# Nanobody design against a dinitrogenase iron-molybdenum cofactor biosynthesis domain-containing protein

Target sequence: MRIAISCEGKTLESNVDPRFGRCAHLLIVEAEAPDKINLVKVIDNPNVNVGGGAGISTAQLAANENVEAIITGNIGPRAFGVMQQLNIKVYRATGKAIDAIKQLLEGKLEEITIPGPMWKWR

Starting nanobody, numbered sequentially along the chain: QVQLVQSGGGLVQAGGSLRLSCAASVRITSIIMMGWYRQAPGKQRELVADITNDGIPIYADSGKGRFTISRDNAKNTVYLQMNRLKPEDTAVYYCHALYKGGRLSDAWGQGTQVTVSS

Computed backbone of the complex, before any changes:
């Protein structure tokens, strides 16, 4: 299972970022089991400080990694719309990325089905 | 490659209206999202409005209640109706499309100047 995680830092010990579009980093992992999680790529998000379009641009970065799922604190409506069109599921988490990935594999994360307001999470 | 051709724009007095058009080189039902951004001199480019391929509009706050995005699938065209224009709406307006042609990619129109005089 290939997953993109919005993260505040560059390692799986880092916290999940509450933002998707303006998250600090995207961590790309391949996870088969709770004890078989591999960090494949760290993307320094170029969209942290852009004036507009961060949600769409970050969605492009994540989608082009061929991920099946996104883990994030929140997601704005434009990025969420892209994920729905591509059949990529989005899951809410807080705390360490490694713990969030384990919870996803165990079926314990909440799937986001209603995105946050644009002004807060774009 | 998707190509976007813009029309409309120009000079208008405050309170006036303009309609911008953006024609796509492919069927717009195959485009994930199309919309409009604007860039005023010395400012970063900002979202104005988007519309999904199933017709759901998304508006930025700056033009909310004054601007309407719509589409005509038969003409492969997206429109931005701008009403009650203000001098702060003065900018170059860019059409944008997000599409999948192997990878998720975007295309930009050439830009059109909108100038709103007080």
């Amino acid at each position: 299972m290939r997953i993109a995680i919005s993260c505040e830092g560059k390692t799986l010990e880092s916290n999940v970022d509450p933002r998707f579009g303006r998250c600090a980093h995207l961590l790309i992992v391949e996870a088969e089991a709770p004890d078989k999680i591999n960090l494949v790529k760290v993307i320094d998000n170029p969209n942290v400080n852009v004036g507009g379009g961060a949600g769409i641009s970050t969605a492009q970065l994540a989608a082009n990694e061929n991920v099946e799922a996104i883990i994030t604190g929140n997601i704005g409506p434009r990025a969420f719309g892209v994920m729905q069109q591509l059949n990529i599921k989005v899951y809410r988490a807080t705390g360490k990325a490694i713990d969030a990935i384990k919870q996803l594999l165990e079926g314990k994360l909440e799937e986001i089905t209603i995105p946050g307001p644009m002004w807060k999470w774009r | 490659q998707v190509q976007l051709v813009q029309s409309g724009g120009g000079l208008v007095q405050a309170g006036g209206s303009l309609r911008l058009s953006c024609a796509a080189s492919v069927r717009i039902t195959s485009i994930i999202m199309m919309g409009w951004y604007r860039q005023a001199p010395g400012k970063q480019r900002e979202l104005v409005a988007d519309i999904t391929n199933d017709g759901i509009p998304i508006y930025a706050d700056s033009g909310k209640g004054r601007f309407t995005i719509s589409r005509d699938n038969a003409k492969n065209t997206v429109y931005l109706q701008m009403n009650r224009l203000k001098p702060e709406d003065t900018a170059v307006y860019y059409c944008h499309a997000l599409y999948k042609g192997g990878r998720l990619s975007d295309a930009w129109g050439q830009g059109t100047q909108v100038t709103v005089s007080s």

All structures and binding effects described here are computed, not measured.

## Step 1

Here we examine two binder replacements, isoleucine 58 to valine in CDR2 and leucine 98 to valine in CDR3. Predicted binding is diminished. In the starting design, Ile58 rests against target Arg78, and Leu98 against the helical target residues Ile56, Gln60 and Val82. Shorter side chains may fall short of these partners, but the variant has no reliable pose to show it. The start remains the working design.

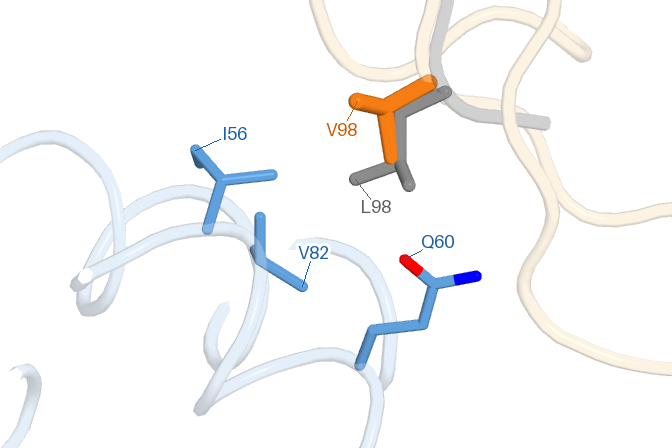
Leucine 98 to valine near target Ile56, Gln60 and Val82, with the old side chain gray, the new one orange and target residues blue. Each close-up shows one of several predicted models, with close polar atoms joined by dashes; the text counts only contacts that most of the models share.

## Step 2

Judged against the working design, leucine 98 to tryptophan with serine 105 to glutamine confers greatly diminished predicted binding. Ser105 only grazes target Gln60, whereas Leu98 lies against three target residues, where an indole may be too bulky. No dependable pose emerges, and neither replacement is kept.

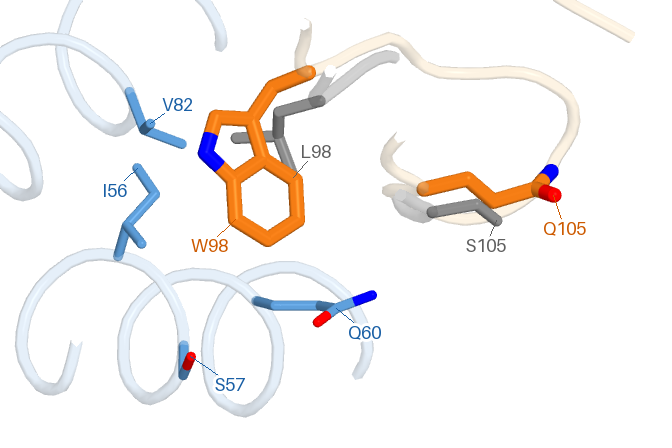
Leucine 98 to tryptophan and serine 105 to glutamine, near target Ile56, Ser57, Gln60 and Val82.

## Step 3

For proline 57 to isoleucine in CDR2, predicted binding stays about level. Neither side chain touches the target consistently, which probably explains the tolerance, although binder Met33 loses its contact with target Arg78. Proline stays.

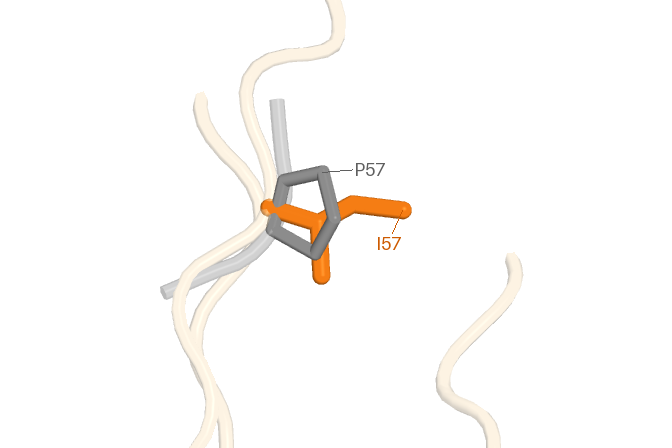
Proline 57 to isoleucine, with no target residue close enough to draw.

## Step 4

With the working design as the baseline, methionine 33 to leucine, isoleucine 58 to tyrosine and serine 105 to threonine together lower predicted affinity. Met33 in CDR1 lies against target Ile56 and Arg78, and Ile58 shares that arginine, so two of its neighbours change at once. With the pose uncertain, I cannot assign the loss, and all three are dropped.

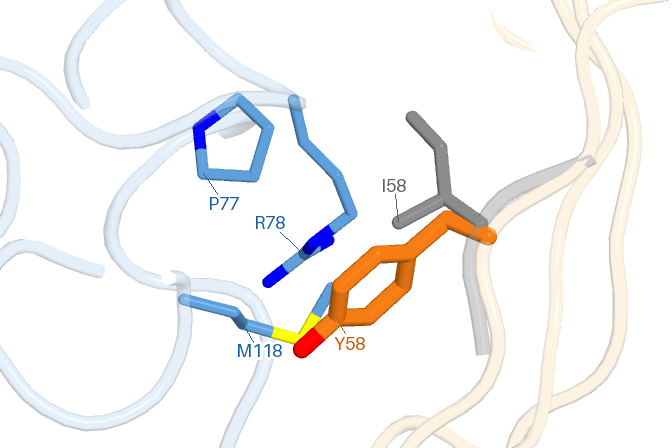
Isoleucine 58 to tyrosine, laid onto the earlier design's pose near target Pro77, Arg78 and Met118.

## Step 5

Next come arginine 103 to asparagine and leucine 104 to threonine in CDR3. Predicted binding is sharply diminished. Arg103 leans on target Asn64, while Leu104 packs against target Gln60 and hydrogen-bonds to Asn64 through its backbone. Shorter polar residues plausibly cover this helix less well, though the variant cannot be placed reliably. Both are discarded.

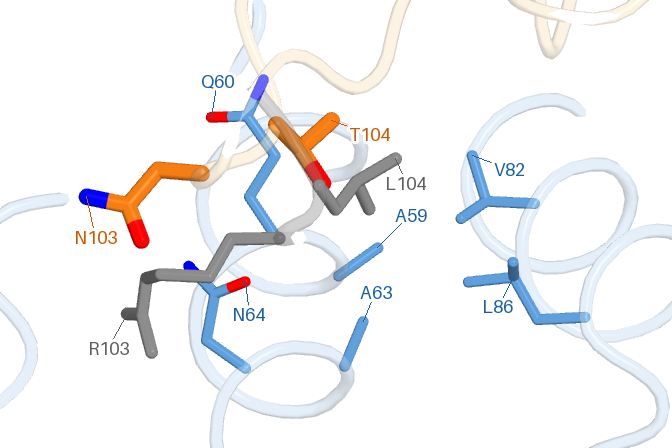
Arginine 103 to asparagine and leucine 104 to threonine, near target Gln60, Ala63, Asn64 and Leu86.

## Step 6

Against the working design, aspartate 106 to glutamine in CDR3 confers greatly improved predicted binding. The aspartate merely brushes target Gln60, but glutamine hydrogen-bonds to both Ser57 and Gln60 on that helix. Its extra methylene adds reach, and its neutral amide can donate as well as accept, which apparently outweighs binder Leu98 losing contact with Gln60. This becomes the working design.

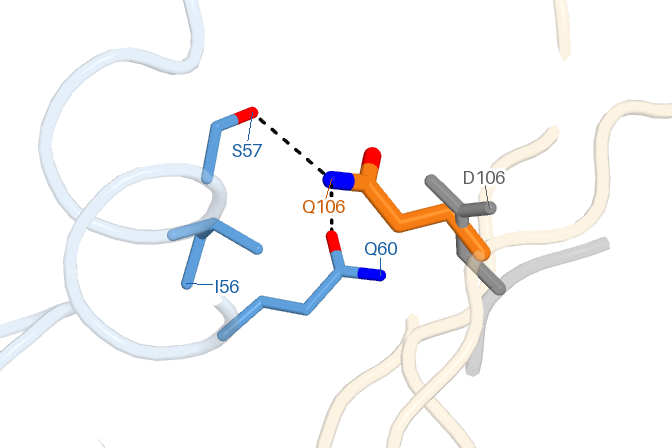
Aspartate 106 to glutamine, near target Ile56, Ser57 and Gln60.

## Step 7

For isoleucine 32 to phenylalanine in CDR1 with tyrosine 59 to phenylalanine in CDR2, predicted binding hardly moves. Phe32 keeps the contacts with target Val82 and Gln85, adding Leu86 and a backbone hydrogen bond to Gln85. Either ring at 59 only skims target Met118. The gains may be offset, since binder Asp54 loses its hydrogen bond to Gln85 and Ile58 leaves target Pro77. The pair is not kept.

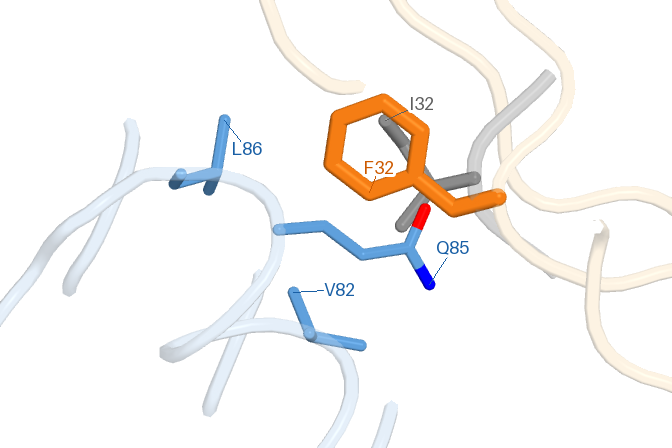
Isoleucine 32 to phenylalanine, near target Val82, Gln85 and Leu86.

## Step 8

Relative to the working design, leucine 104 to isoleucine keeps predicted affinity near baseline. The backbone hydrogen bonds to target Gln60 and Asn64 survive, and packing extends from Gln60 to Asn64 and Leu86. Binder Ile32 also gains Leu86, while Ile58 loses target Pro77. Either aliphatic isomer seems to serve, and leucine stays.

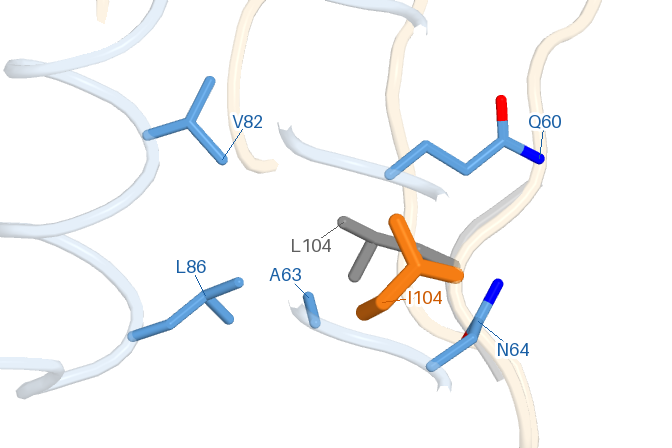
Leucine 104 to isoleucine, near target Gln60, Asn64 and Leu86.

## Step 9

Here we examine tyrosine 59 to aspartate with leucine 98 to serine. Predicted binding is severely diminished. Tyr59 has little contact to lose, so I suspect the small polar serine, which would uncover hydrophobic target Ile56 and Val82. There is no trustworthy pose to separate the two effects, and both are rejected.

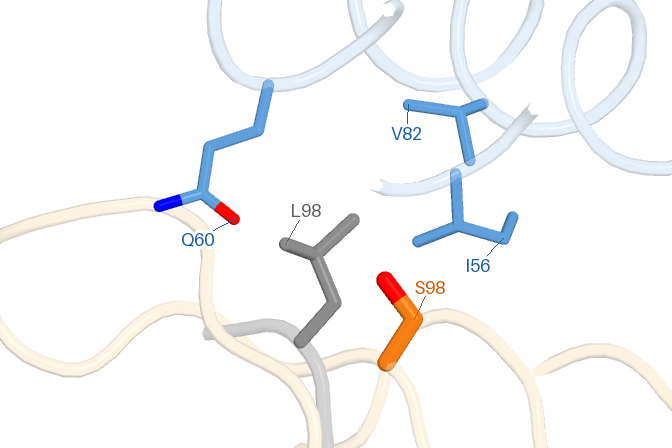
Leucine 98 to serine, near target Ile56, Gln60 and Val82.

## Step 10

Judged against the working design, isoleucine 32 to phenylalanine with aspartate 54 to tryptophan confers improved predicted binding. In CDR2, Trp54 trades a hydrogen bond to target Gln85 for packing across Gly81, Val82 and Gln85; the glycine leaves room on the helix for a broad ring. Position 32 shifts from Val82 and Gln85 to target Leu86, which binder Lys100 now also meets. Step 7 points toward tryptophan as the contributor, but does not isolate it. Both are carried forward.

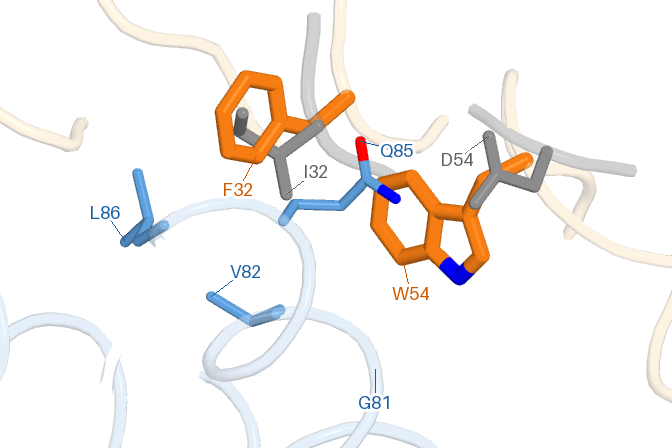
Isoleucine 32 to phenylalanine and aspartate 54 to tryptophan, near target Gly81, Val82, Gln85 and Leu86.

## Step 11

For isoleucine 58 to tryptophan with lysine 100 to arginine in CDR3, predicted binding goes steeply downward. Position 58 expands from target Met118 to Arg78 and Arg122, Arg100 keeps target Leu86, and binder Asp61 gains a salt bridge to Arg122. However, Trp54 loses target Val82, and framework Tyr37 and Arg45 release target Gly52 as the contacts on that loop rearrange. These exchanges do not clearly explain so large a fall. Neither replacement is kept.

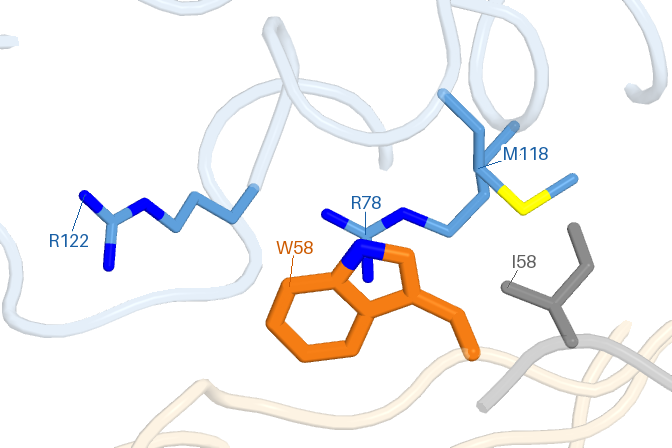
Isoleucine 58 to tryptophan, near target Arg78, Met118 and Arg122.

## Step 12

From the same baseline, aspartate 50 to glutamate, leucine 104 to phenylalanine and serine 105 to histidine greatly lower predicted affinity. Asp50 in CDR2 forms a salt bridge with target Arg78, whose geometry a longer acid could upset. The two rings might also crowd the helix at target Gln60. Lacking a credible pose, these remain guesses, and the set is dropped.

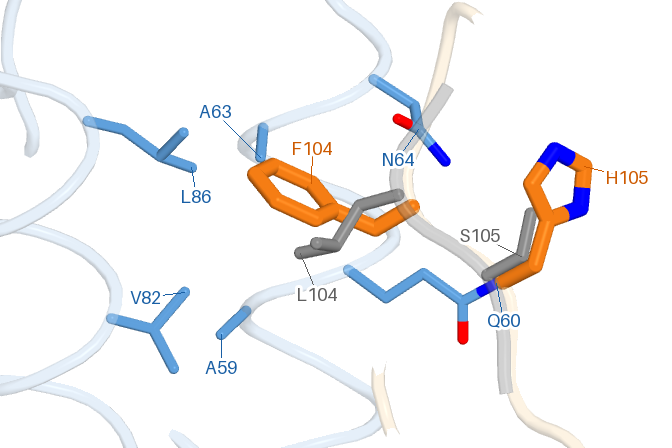
Leucine 104 to phenylalanine and serine 105 to histidine, laid onto the earlier design's pose near target Gln60, Asn64 and Leu86.

## Step 13

Now methionine 33 to leucine is examined alone. Predicted binding is diminished by it. Leucine keeps target Ile56 but no longer reaches Arg78, and binder Tyr37 and Arg45 let go of target Gly52, although Phe32 gains Val82. In this setting methionine's length seems useful for covering the arginine, and it stays.

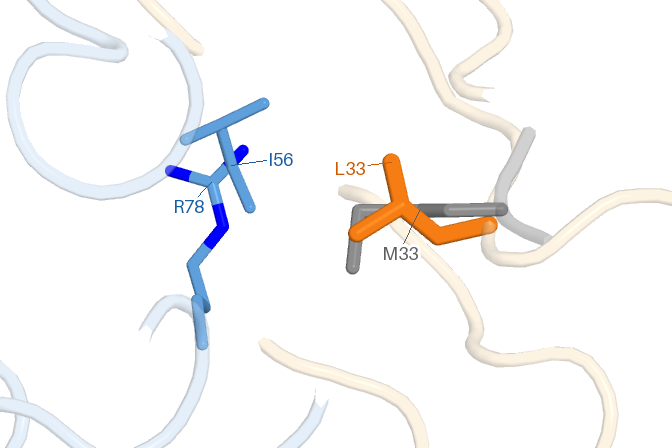
Methionine 33 to leucine, near target Ile56 and Arg78.

## Step 14

Against the working design, proline 57 to isoleucine with isoleucine 58 to tryptophan confers essentially no change in predicted binding. Ile57 just brushes target Met118. Trp58 extends from Met118 to target Arg78 and Arg122 and hydrogen-bonds to the backbone of target Trp121. On the glycine-rich target loop, binder Gln44 gains contacts while Tyr37 and Arg45 lose theirs, so the changes may cancel. The pair is set aside.

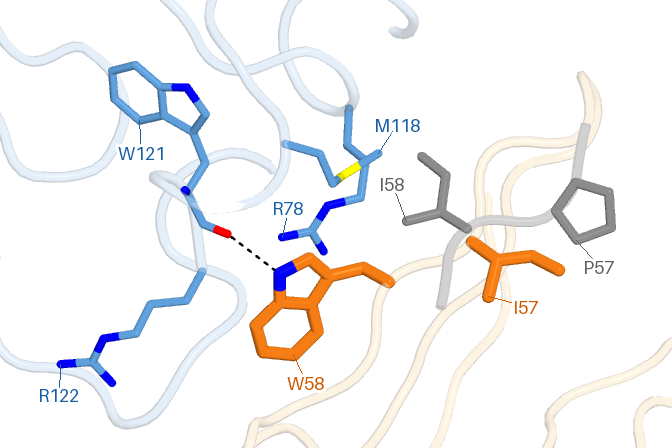
Proline 57 to isoleucine and isoleucine 58 to tryptophan, near target Arg78, Met118, Trp121 and Arg122.

## Step 15

For methionine 33 to leucine with glutamine 106 to valine, predicted binding drops sharply. Leu33 again misses target Arg78, and valine, having no polar side-chain group, forfeits the hydrogen bonds to target Ser57 and Gln60. The fall exceeds that for leucine alone, which supports the value of Gln106. Both are rejected.

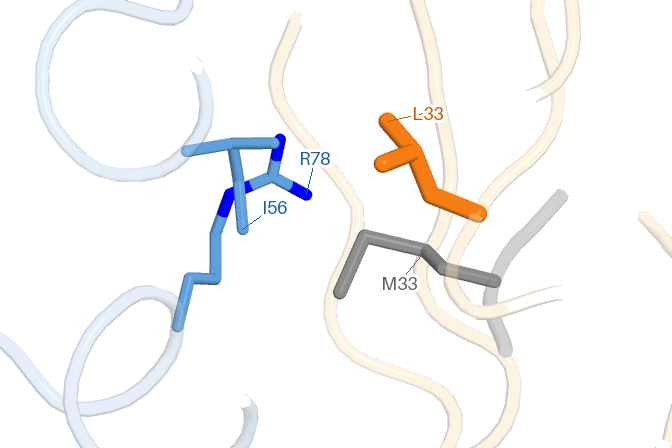
Methionine 33 to leucine, near target Ile56 and Arg78.

## Step 16

With the working design as the baseline, methionine 33 to leucine, isoleucine 58 to tryptophan and lysine 100 to arginine greatly lower predicted affinity. Trp58 picks up target Arg78 as Leu33 leaves it, but Arg100 only grazes target Leu86, and Trp54 loses Val82, as in step 11. Arg100 is common to both steps and therefore suspect, though untested alone. None is kept.

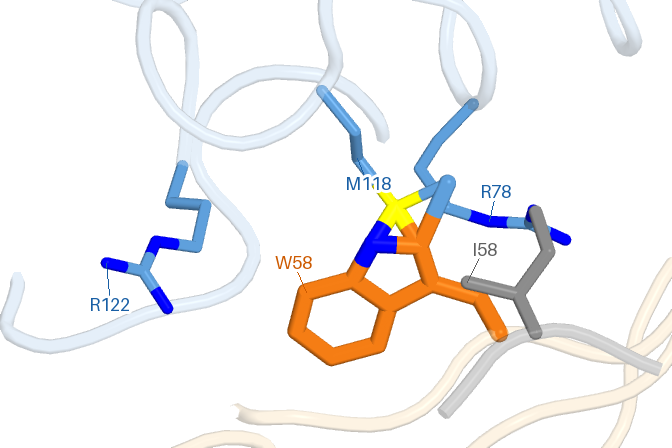
Isoleucine 58 to tryptophan, near target Arg78, Met118 and Arg122.

## Step 17

Here we examine methionine 33 to leucine, proline 57 to isoleucine and isoleucine 58 to tryptophan. Predicted binding is enhanced. Leu33 holds only target Ile56, Trp58 spans target Arg78, Met118 and Arg122, and Ile57 skims Met118. Framework Leu47 takes over the target loop from Tyr37 and Arg45, making a backbone hydrogen bond with Gly51 and packing against Gly52.

The only difference from step 14 is Leu33, so a replacement that hurts alone helps here. Perhaps methionine's reach is dispensable once tryptophan covers Arg78, though step 16 shows that this pairing does not guarantee a gain. All three enter the working design.

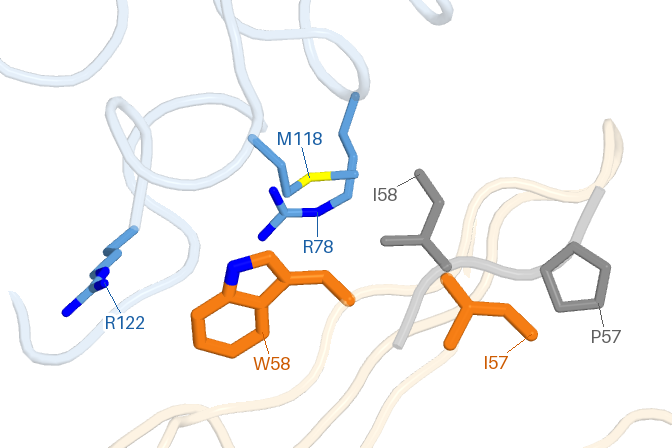
Proline 57 to isoleucine and isoleucine 58 to tryptophan, near target Arg78, Met118 and Arg122.

## Step 18

Judged against the working design, tryptophan 58 to phenylalanine with glutamine 106 to aspartate confers diminished predicted binding. Phenylalanine retains all of tryptophan's partners, whereas aspartate gives up the hydrogen bonds to target Ser57 and Gln60, and binder Leu98 shifts from target Val82 to Gln60. Given step 6, aspartate is the likelier cause. Neither is kept.

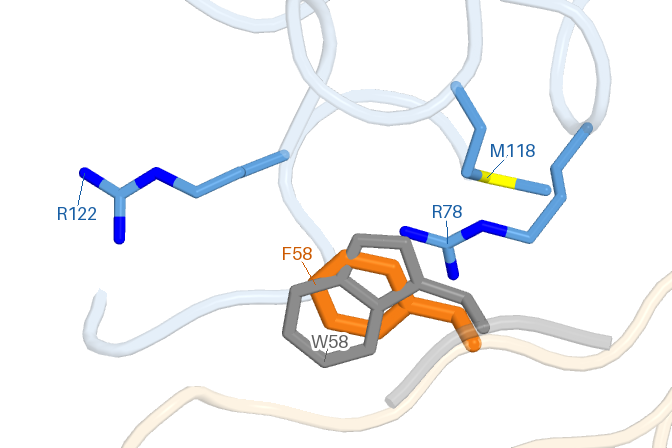
Tryptophan 58 to phenylalanine, near target Arg78, Met118 and Arg122.

## What this target wants from a binder

The best design overall comes from step 17 and is predicted to bind far better than the start. It carries Phe32, Leu33, Trp54, Ile57, Trp58 and Gln106.

Final sequence: QVQLVQSGGGLVQAGGSLRLSCAASVRITSIFLMGWYRQAPGKQRELVADITNWGIIWYADSGKGRFTISRDNAKNTVYLQMNRLKPEDTAVYYCHALYKGGRLSQAWGQGTQVTVSS

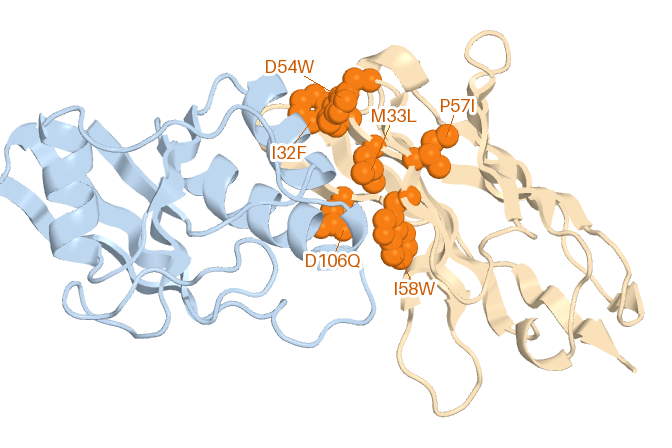
The final complex, with the target pale blue, the binder pale orange and side chains that differ from the start as orange spheres.

The predictions most clearly favor glutamine at binder position 106, hydrogen-bonding to target Ser57 and Gln60. Nearby, they favor leucine at 98 against target Ile56 and Val82, and leucine or isoleucine at 104, whose backbone engages target Gln60 and Asn64.

Over the target helix from Gly81 to Leu86, they favor the aromatic pair Phe32 and Trp54. Around target Arg78, they favor keeping the Asp50 salt bridge and adding Trp58 in company with Leu33 and Ile57. Framework Gln44 and Leu47 hold the glycine-rich target loop, though neither is varied.

They disfavor aspartate or valine at 106, and Leu33 on its own. Smaller or much larger residues at 98, Arg100, Glu50, Asn103, and threonine or phenylalanine at 104 also look best avoided, although each is seen only alongside other replacements.